Student: The target is an aryl-sulfate sulfotransferase from Ferrovibrio, possibly just one domain of it, with this sequence: MPTTVKKRSVVVGGHRTSISLEQAFWEALQLMAATEDKTINQMVSDIDAARSGNLSSAIRVWILDRAKEGLLQSTGTAARADLPAGKQEQ

The starting nanobody, numbered sequentially along the chain, is: QVQLVESGGGSVQAGGSLRLSCAASGVTFSRTAMGWFRQAPGKQREFVAAILVVDDSTYYADSVKGRFTITRDNAKNTMYLQMDSLKPEDTAVYYCNAGGGDDDPDNKGYWGQGTQVTVSS

A model of the two together, with the target as the first chain:
């Protein structure tokens, strides 16, 4: 899986800033935003409001936490749970 | 500028098959993540399937895994959703989604107008 980081512009708190994410994380963020009917800027703003530390790192951790929540929901007798695509390939 | 046009919807009996298409202009499928979503009346829009640029991996909601297959044809700039073993619960408007490019000013991504799929028992 390509690990090249690419810098991208987003708007947070009314001002433009830069985040640096690997393509796989960027695509995951896009899909999660689409699922929640939000823009990337809206998603990143929500993450920024709750973060401590670097924004790009906070986004990666946020994506990982969502994946872990899906895995936890999929345990038990409902083994065909709603685990989102994108986590199984690792 | 970006247009996504879904087609292939219709009515089918349970157990039947349909193939949806999403033709794109203004965005190149080989360079952007693509997905299918659906919305039944009175319900929230839900994820169905996606195909990623980074490694062409495909992902499915558990409710459709094993029955639906997402593919793309980069030469035709078209994405497909093959839907087999259809159930009445699959009845919904199906939407094609593409991630925005680097020059998307609000990072909104793009949606098609939707195509109706109706599965009767």
């Amino acid at each position: 899986m390509p690990t090249t980081v690419k810098k991208r512009s987003v708007v947070v708190g009314g001002h433009r800033t830069s985040i640096s994410l690997e393509q796989a994380f960027w695509e995951a963020l896009q899909l999660m935003a689409a699922t929640e009917d939000k823009t990337i800027n809206q998603m990143v703003s929500d993450i920024d409001a709750a973060r401590s530390g670097n924004l790009s790192s906070a986004i990666r951790v946020w994506i990982l936490d969502r994946a872990k929540e899906g895995l936890l929901q999929s345990t038990g007798t409902a083994a065909r749970a709603d685990l989102p695509a994108g986590k199984q390939e690792q | 500028q970006v247009q996504l046009v879904e087609s292939g919807g219709g009515s089918v009996q349970a157990g039947g098959s349909l193939r949806l298409s999403c033709a794109a202009s203004g965005v190149t499928f080989s360079r952007t993540a693509m997905g299918w979503f659906r919305q039944a009346p009175g319900k929230q829009r839900e994820f169905v399937a996606a195909i990623l640029v980074v490694d062409d991996s495909t992902y499915y909601a558990d409710s459709v895994k094993g029955r639906f297959t997402i593919t793309r044809d980069n030469a035709k700039n078209t994405m497909y959703l093959q839907m087999d073993s259809l159930k009445p619960e699959d009845t919904a408007v199906y939407y094609c989604n593409a991630g925005g490019g680097d020059d998307d000013p609000d990072n909104k991504g793009y949606w098609g107008q939707g195509t109706q799929v109706t599965v009767s028992s």

Tutor: Every structure and binding outcome here comes from computation, not measurement.

Student: Is D106N, in the binder's CDR3, predicted to strengthen or weaken binding?

Tutor: Neither; predicted binding stays about the same. Asp106 only grazes the target's Thr39 and Asn41. The neutral amide of Asn106 hydrogen-bonds to Asn41 in a shifted pose, but that brings no net benefit, so the starting design remains the current lead.

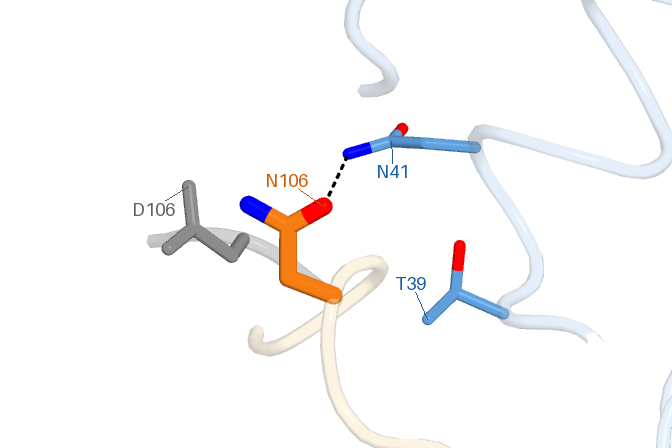
D106N beside the target's Thr39 and Asn41, with the old side chain gray, the new one orange and target residues blue. In every panel, a dashed line is a polar contact in that particular model; the text follows the consensus of the predictions, so the two can differ.

Student: If we introduce K108G in CDR3, should we expect the binder to improve?

Tutor: No, expect a decline. Lys108 rests against Thr39 in a target loop, and with glycine the binder has no reliable placement. Losing the long side chain probably removes support and loosens CDR3.

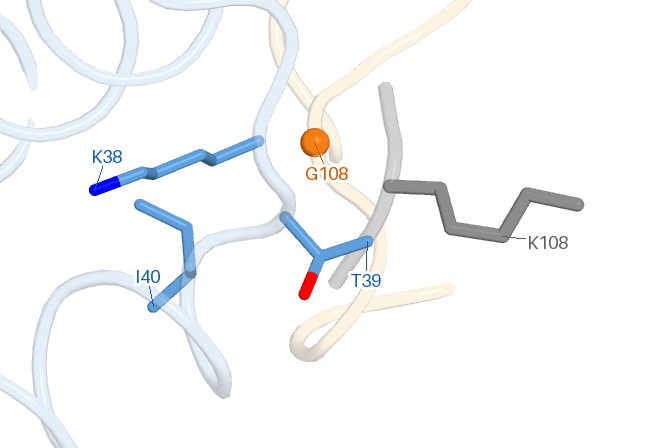
K108G laid onto the earlier design's pose, with the target's Lys38, Thr39 and Ile40.

Student: Does A33G, in CDR1, lose affinity for the target?

Tutor: No, predicted affinity is roughly preserved. Ala33 sits against Glu27 on a target helix, while glycine hardly reaches it. That methyl group seems to contribute little, but removing it gains nothing, so alanine stays.

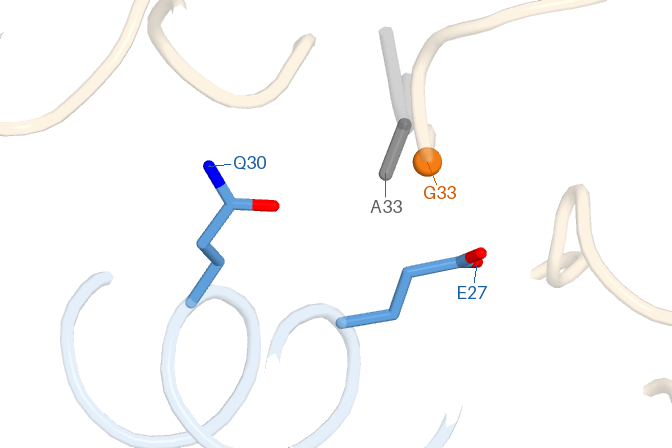
A33G near the target's Glu27 and Gln30.

Student: Is P105S, in CDR3, predicted to help or hurt?

Tutor: Neither, to any clear degree. Pro105 just brushes the target's Asn41. In a shifted pose, Ser105 lies against Val10 and Ile40, makes backbone-to-backbone hydrogen bonds with Ile40 and Asn41, and also bonds to Asn41 through a side chain. These contacts don't translate into a predicted gain, and serine is not kept.

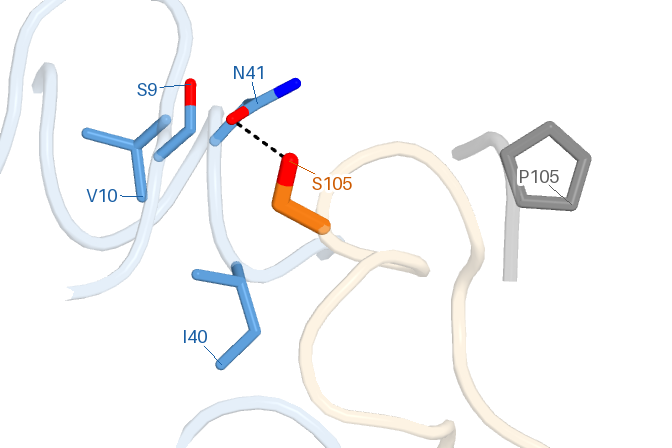
P105S with the old binder laid onto the new pose, showing the target's Ser9, Val10, Ile40 and Asn41.

Student: Should we expect an improvement from G99D, also in CDR3?

Tutor: No, expect a decline. Gly99 lightly touches Gln30 on the target helix, and the aspartate variant finds no dependable pose. There may be little room for a charged side chain, or the loop may need glycine's backbone freedom.

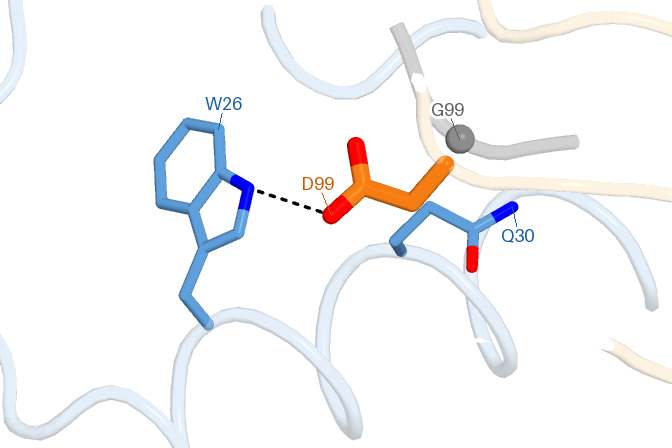
G99D near the target's Trp26 and Gln30.

Student: Does D55E, in CDR2, cost affinity?

Tutor: No, affinity is predicted to hold. The pose shifts, but neither residue makes lasting contact with the target. Lengthening the side chain while keeping its charge appears to matter little, and the current lead stands.

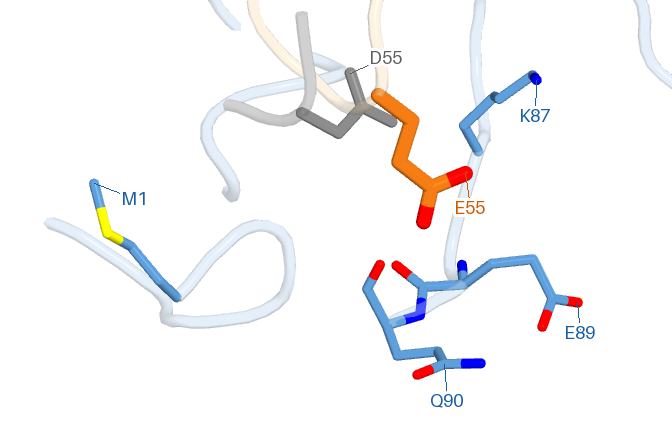
D55E with the target's Met1, Lys87, Glu89 and Gln90.

Student: Are S57G in CDR2 and N97Q in CDR3 together predicted to strengthen or weaken binding?

Tutor: They are predicted to weaken it. Ser57 has no stable target contact, and Asn97 only skims the target's Ala34. With both changed, the binder's position becomes uncertain. Glycine might loosen CDR2, or the longer glutamine might crowd the helix, but the effects can't be separated.

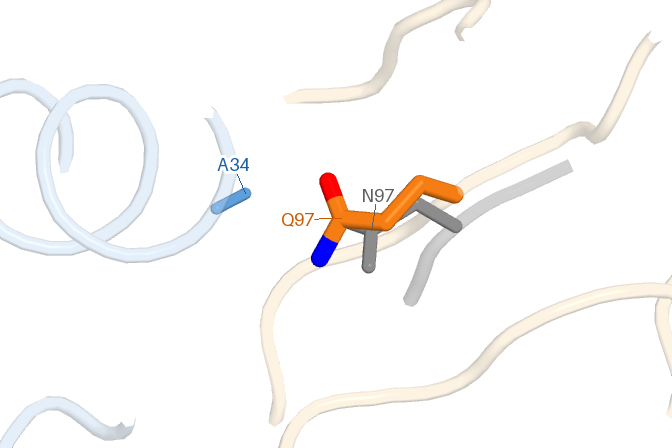
N97Q beside the target's Ala34.

Student: If we introduce Y59F in CDR2, should we expect a better binder?

Tutor: No, expect no meaningful change. The pose moves, but neither ring engages the target consistently. The hydroxyl looks dispensable, though there is no advantage in dropping it.

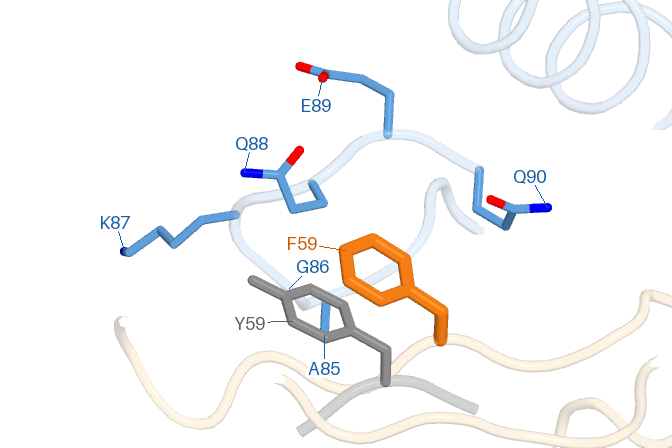
Y59F with the target stretch from Ala85 to Gln90.

Student: Does the CDR3 pair G100T and D106M lose affinity?

Tutor: Yes, a loss is predicted. Gly100 uses its backbone to hydrogen-bond with the target's Gln30, while Asp106 is at the fringe of Thr39 and Asn41. The double variant has no trustworthy pose. Branched threonine could distort the glycine-rich turn, but methionine could also be responsible, since tolerating asparagine at 106 says little about a hydrophobic residue. The starting design is still the current lead.

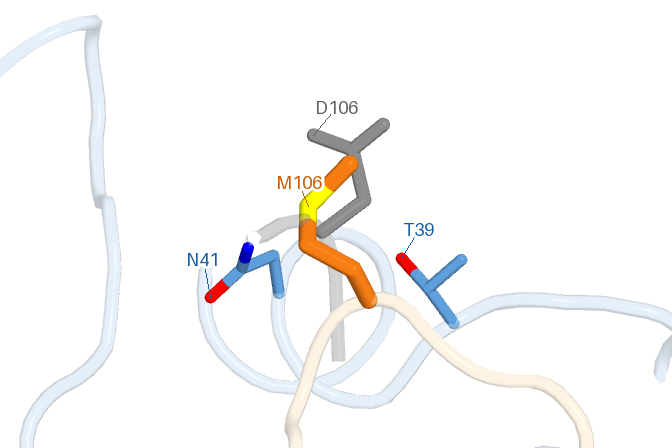
D106M near the target's Thr39 and Asn41.

Student: Is L52F, in CDR2, predicted to strengthen or weaken binding?

Tutor: It is predicted to strengthen it. Leu52 meets only the target's Glu27, whereas Phe52 spreads across Glu27, Ala28 and Leu31. Ala28 and Leu31 form a nonpolar patch on one face of the helix, and the broad ring probably buries more of it. This design becomes the current lead.

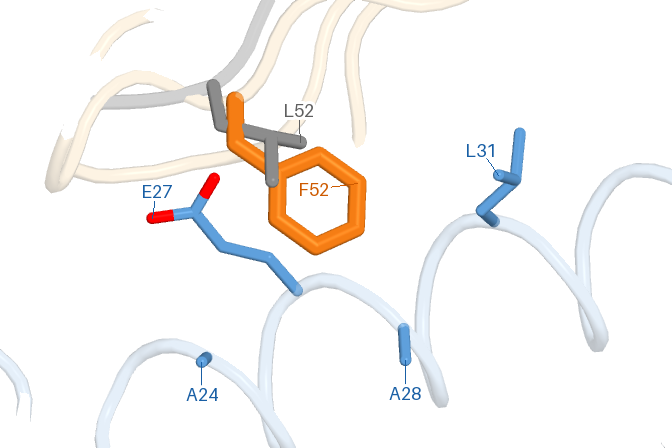
L52F with the target's Ala24, Glu27, Ala28 and Leu31.

Student: If we add N107R in CDR3, should we expect improvement?

Tutor: No, expect much the same binding. Although the pose shifts, arginine makes the same glancing contact with the target's Thr39 and Ile40 as asparagine. Its positive charge finds no partner, and Asn107 stays.

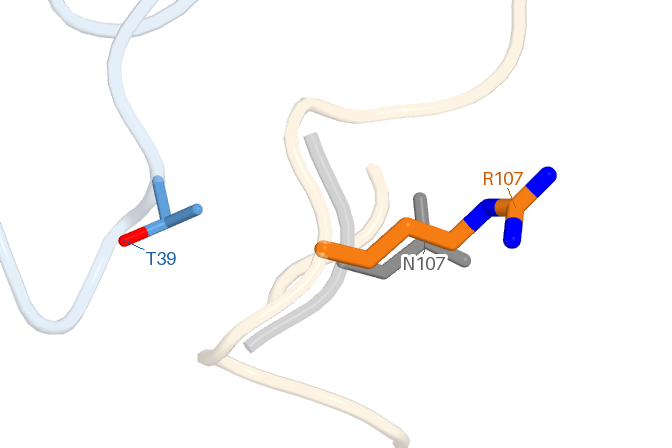
N107R beside the target's Thr39.

Student: Does P105T lose affinity relative to the current lead?

Tutor: No, it is predicted to gain affinity. In the current lead, Pro105 already lies against the target's Ile40 and Asn41 and pairs with their backbone. Threonine retains that pairing and the Ile40 contact, and adds hydrogen bonds to Asn41. The pose shifts, and the binder's Lys108 leaves Thr39 to hydrogen-bond with the backbone of the target's Asp37.

Threonine offers a hydroxyl and a backbone NH, both absent from proline. So does serine, which brought no gain, so threonine's branching may help hold the backbone extended. That is tentative, because the serine design lacked Phe52. Thr105 joins Phe52 in the current lead.

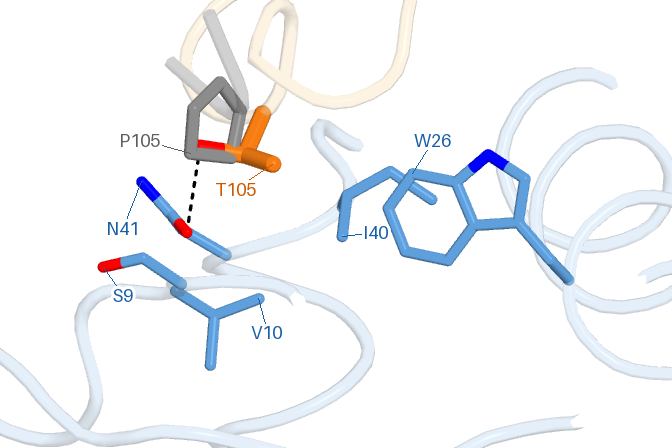
P105T with the target's Ser9, Val10, Trp26, Ile40 and Asn41.

Student: Is A50W, in CDR2, predicted to tighten or loosen binding?

Tutor: Neither; the prediction hardly moves. Ala50 touches the target's Leu31, and tryptophan reaches Gln30 too. As the pose shifts, the binder's Tyr59 meets Leu31, Asp106 bonds to Asn41, and Asn107 bonds to the backbone of the target's Ser9. However, the binder's Arg45 loses its hydrogen bond to the Ala34 backbone, and Asp102 loses its contact and salt bridge with the target's Arg8. Gains and losses seem to cancel, so Ala50 stays.

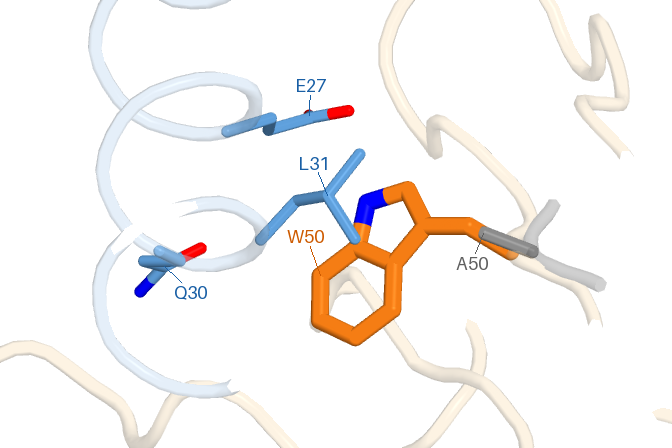
A50W with the target's Glu27, Gln30 and Leu31.

Student: Should we expect G99K and T105K together to improve the binder?

Tutor: No, expect a large decline. Lys99 presses against the target's Gln30, but Lys105 gives up threonine's hydrogen bonds and Ile40 contact, scarcely reaching Asn41. In the shifted pose, the binder's Asp102 loses its packing against Arg8 and its hydrogen bond to Trp26. Lys108 moves from Asp37 back to Thr39, and Asn107 settles against Ile40. Much of CDR3's anchoring appears undone, though neither lysine can be blamed alone.

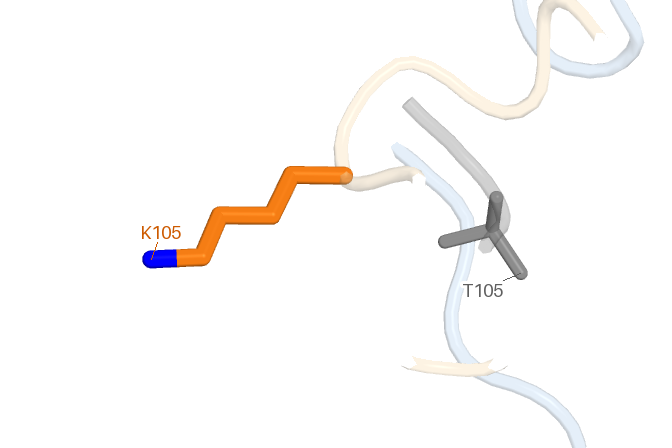
T105K, with the old binder laid onto the new pose and no target residue close enough to draw.

Student: Does T105G lose affinity?

Tutor: Yes, affinity is predicted to fall. Glycine keeps only a faint touch on the target's Asn41, losing the Ile40 contact and all of threonine's hydrogen bonds. The binder's Arg45 also loses its bond to the Ala34 backbone, while Lys108 regains Thr39. Even the backbone pairing disappears, which suggests that a side chain helps hold this segment in shape. Thr105 stays.

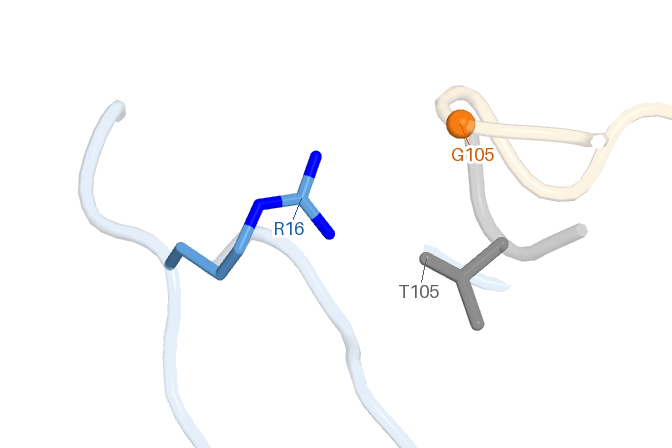
T105G, with the old binder laid onto the new pose and the target's Arg16 shown.

Student: Is V54K, in CDR2, predicted to strengthen or weaken binding?

Tutor: It is predicted to weaken it greatly. Val54 nestles among the target's Pro2, Gln23, Ala24 and Glu27, and its backbone hydrogen-bonds to Glu27. With lysine, no convincing pose emerges. A positive charge near Glu27 might look attractive, but this niche probably suits a compact nonpolar group better than a long charged one.

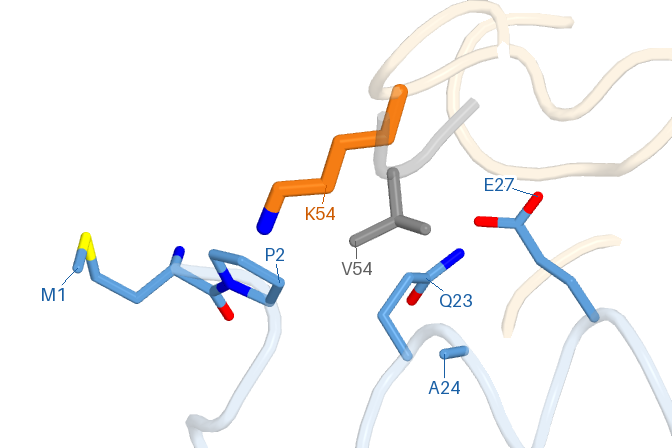
V54K laid onto the earlier design's pose, with the target's Met1, Pro2, Gln23, Ala24 and Glu27.

Student: If we introduce F29V and R31E in CDR1, should we expect improvement?

Tutor: Yes, improvement is expected. Neither position has a persistent target contact before or after. Nearby, the binder's Val53 takes over packing against Glu27 from Val54. The contacts don't really explain the gain, and neither mutation can be credited alone. Both enter the current lead.

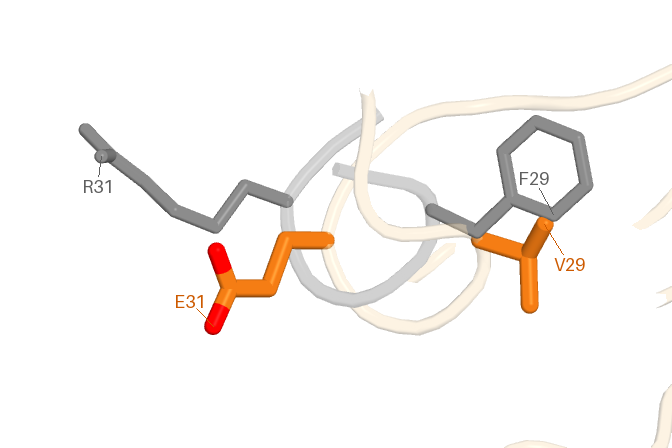
F29V and R31E, with no target residue close enough to draw.

Student: Which design is best overall?

Tutor: The one carrying F29V, R31E, L52F and P105T. It is predicted to bind far better than the start, with moderate confidence in its interface. Its sequence is: QVQLVESGGGSVQAGGSLRLSCAASGVTVSETAMGWFRQAPGKQREFVAAIFVVDDSTYYADSVKGRFTITRDNAKNTMYLQMDSLKPEDTAVYYCNAGGGDDDTDNKGYWGQGTQVTVSS

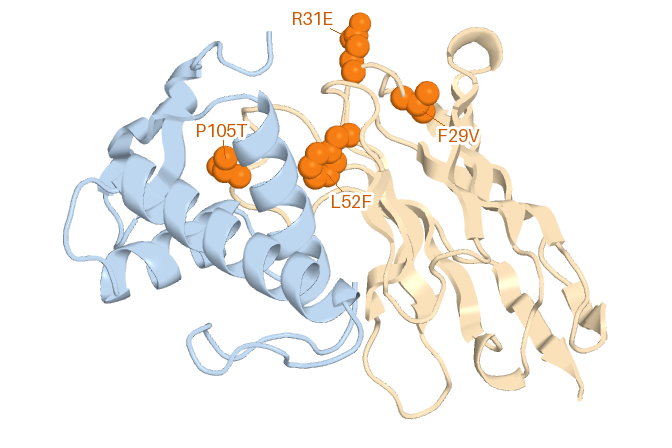
The whole final complex, with the target pale blue, the binder pale orange and side chains that differ from the start as orange spheres.

Student: What does this target want from a binder?

Tutor: The predictions favor nonpolar cover along the target helix from Gln23 to Thr35. That means an aromatic ring at binder position 52 over Ala28 and Leu31, and compact valines at 53 and 54, whose backbones bond to Glu27. The binder's Ala33 and Ala50 and framework residues Phe37, Phe47 and Trp111 complete that cover, though their importance is less clear.

Around the helix, they favor polar anchors. Binder glycines 99 and 100 offer their backbones to the target's Gln30, and Asp102 pairs with Lys6 and Arg8 while bonding to Trp26. Position 105 does best with threonine, small, branched and able to hydrogen-bond, against Ile40 and Asn41. The binder's Arg45 and Lys108 supply positive charge for the target's Asp37.

They argue against lysine at 54, aspartate at 99, and glycine at 105 or 108, and against the paired mutations at 57 and 97, 100 and 106, and 99 and 105. Extra contacts alone are a poor guide, as tryptophan at 50 shows: what the predictions favor is a closer fit that leaves the other anchors in place.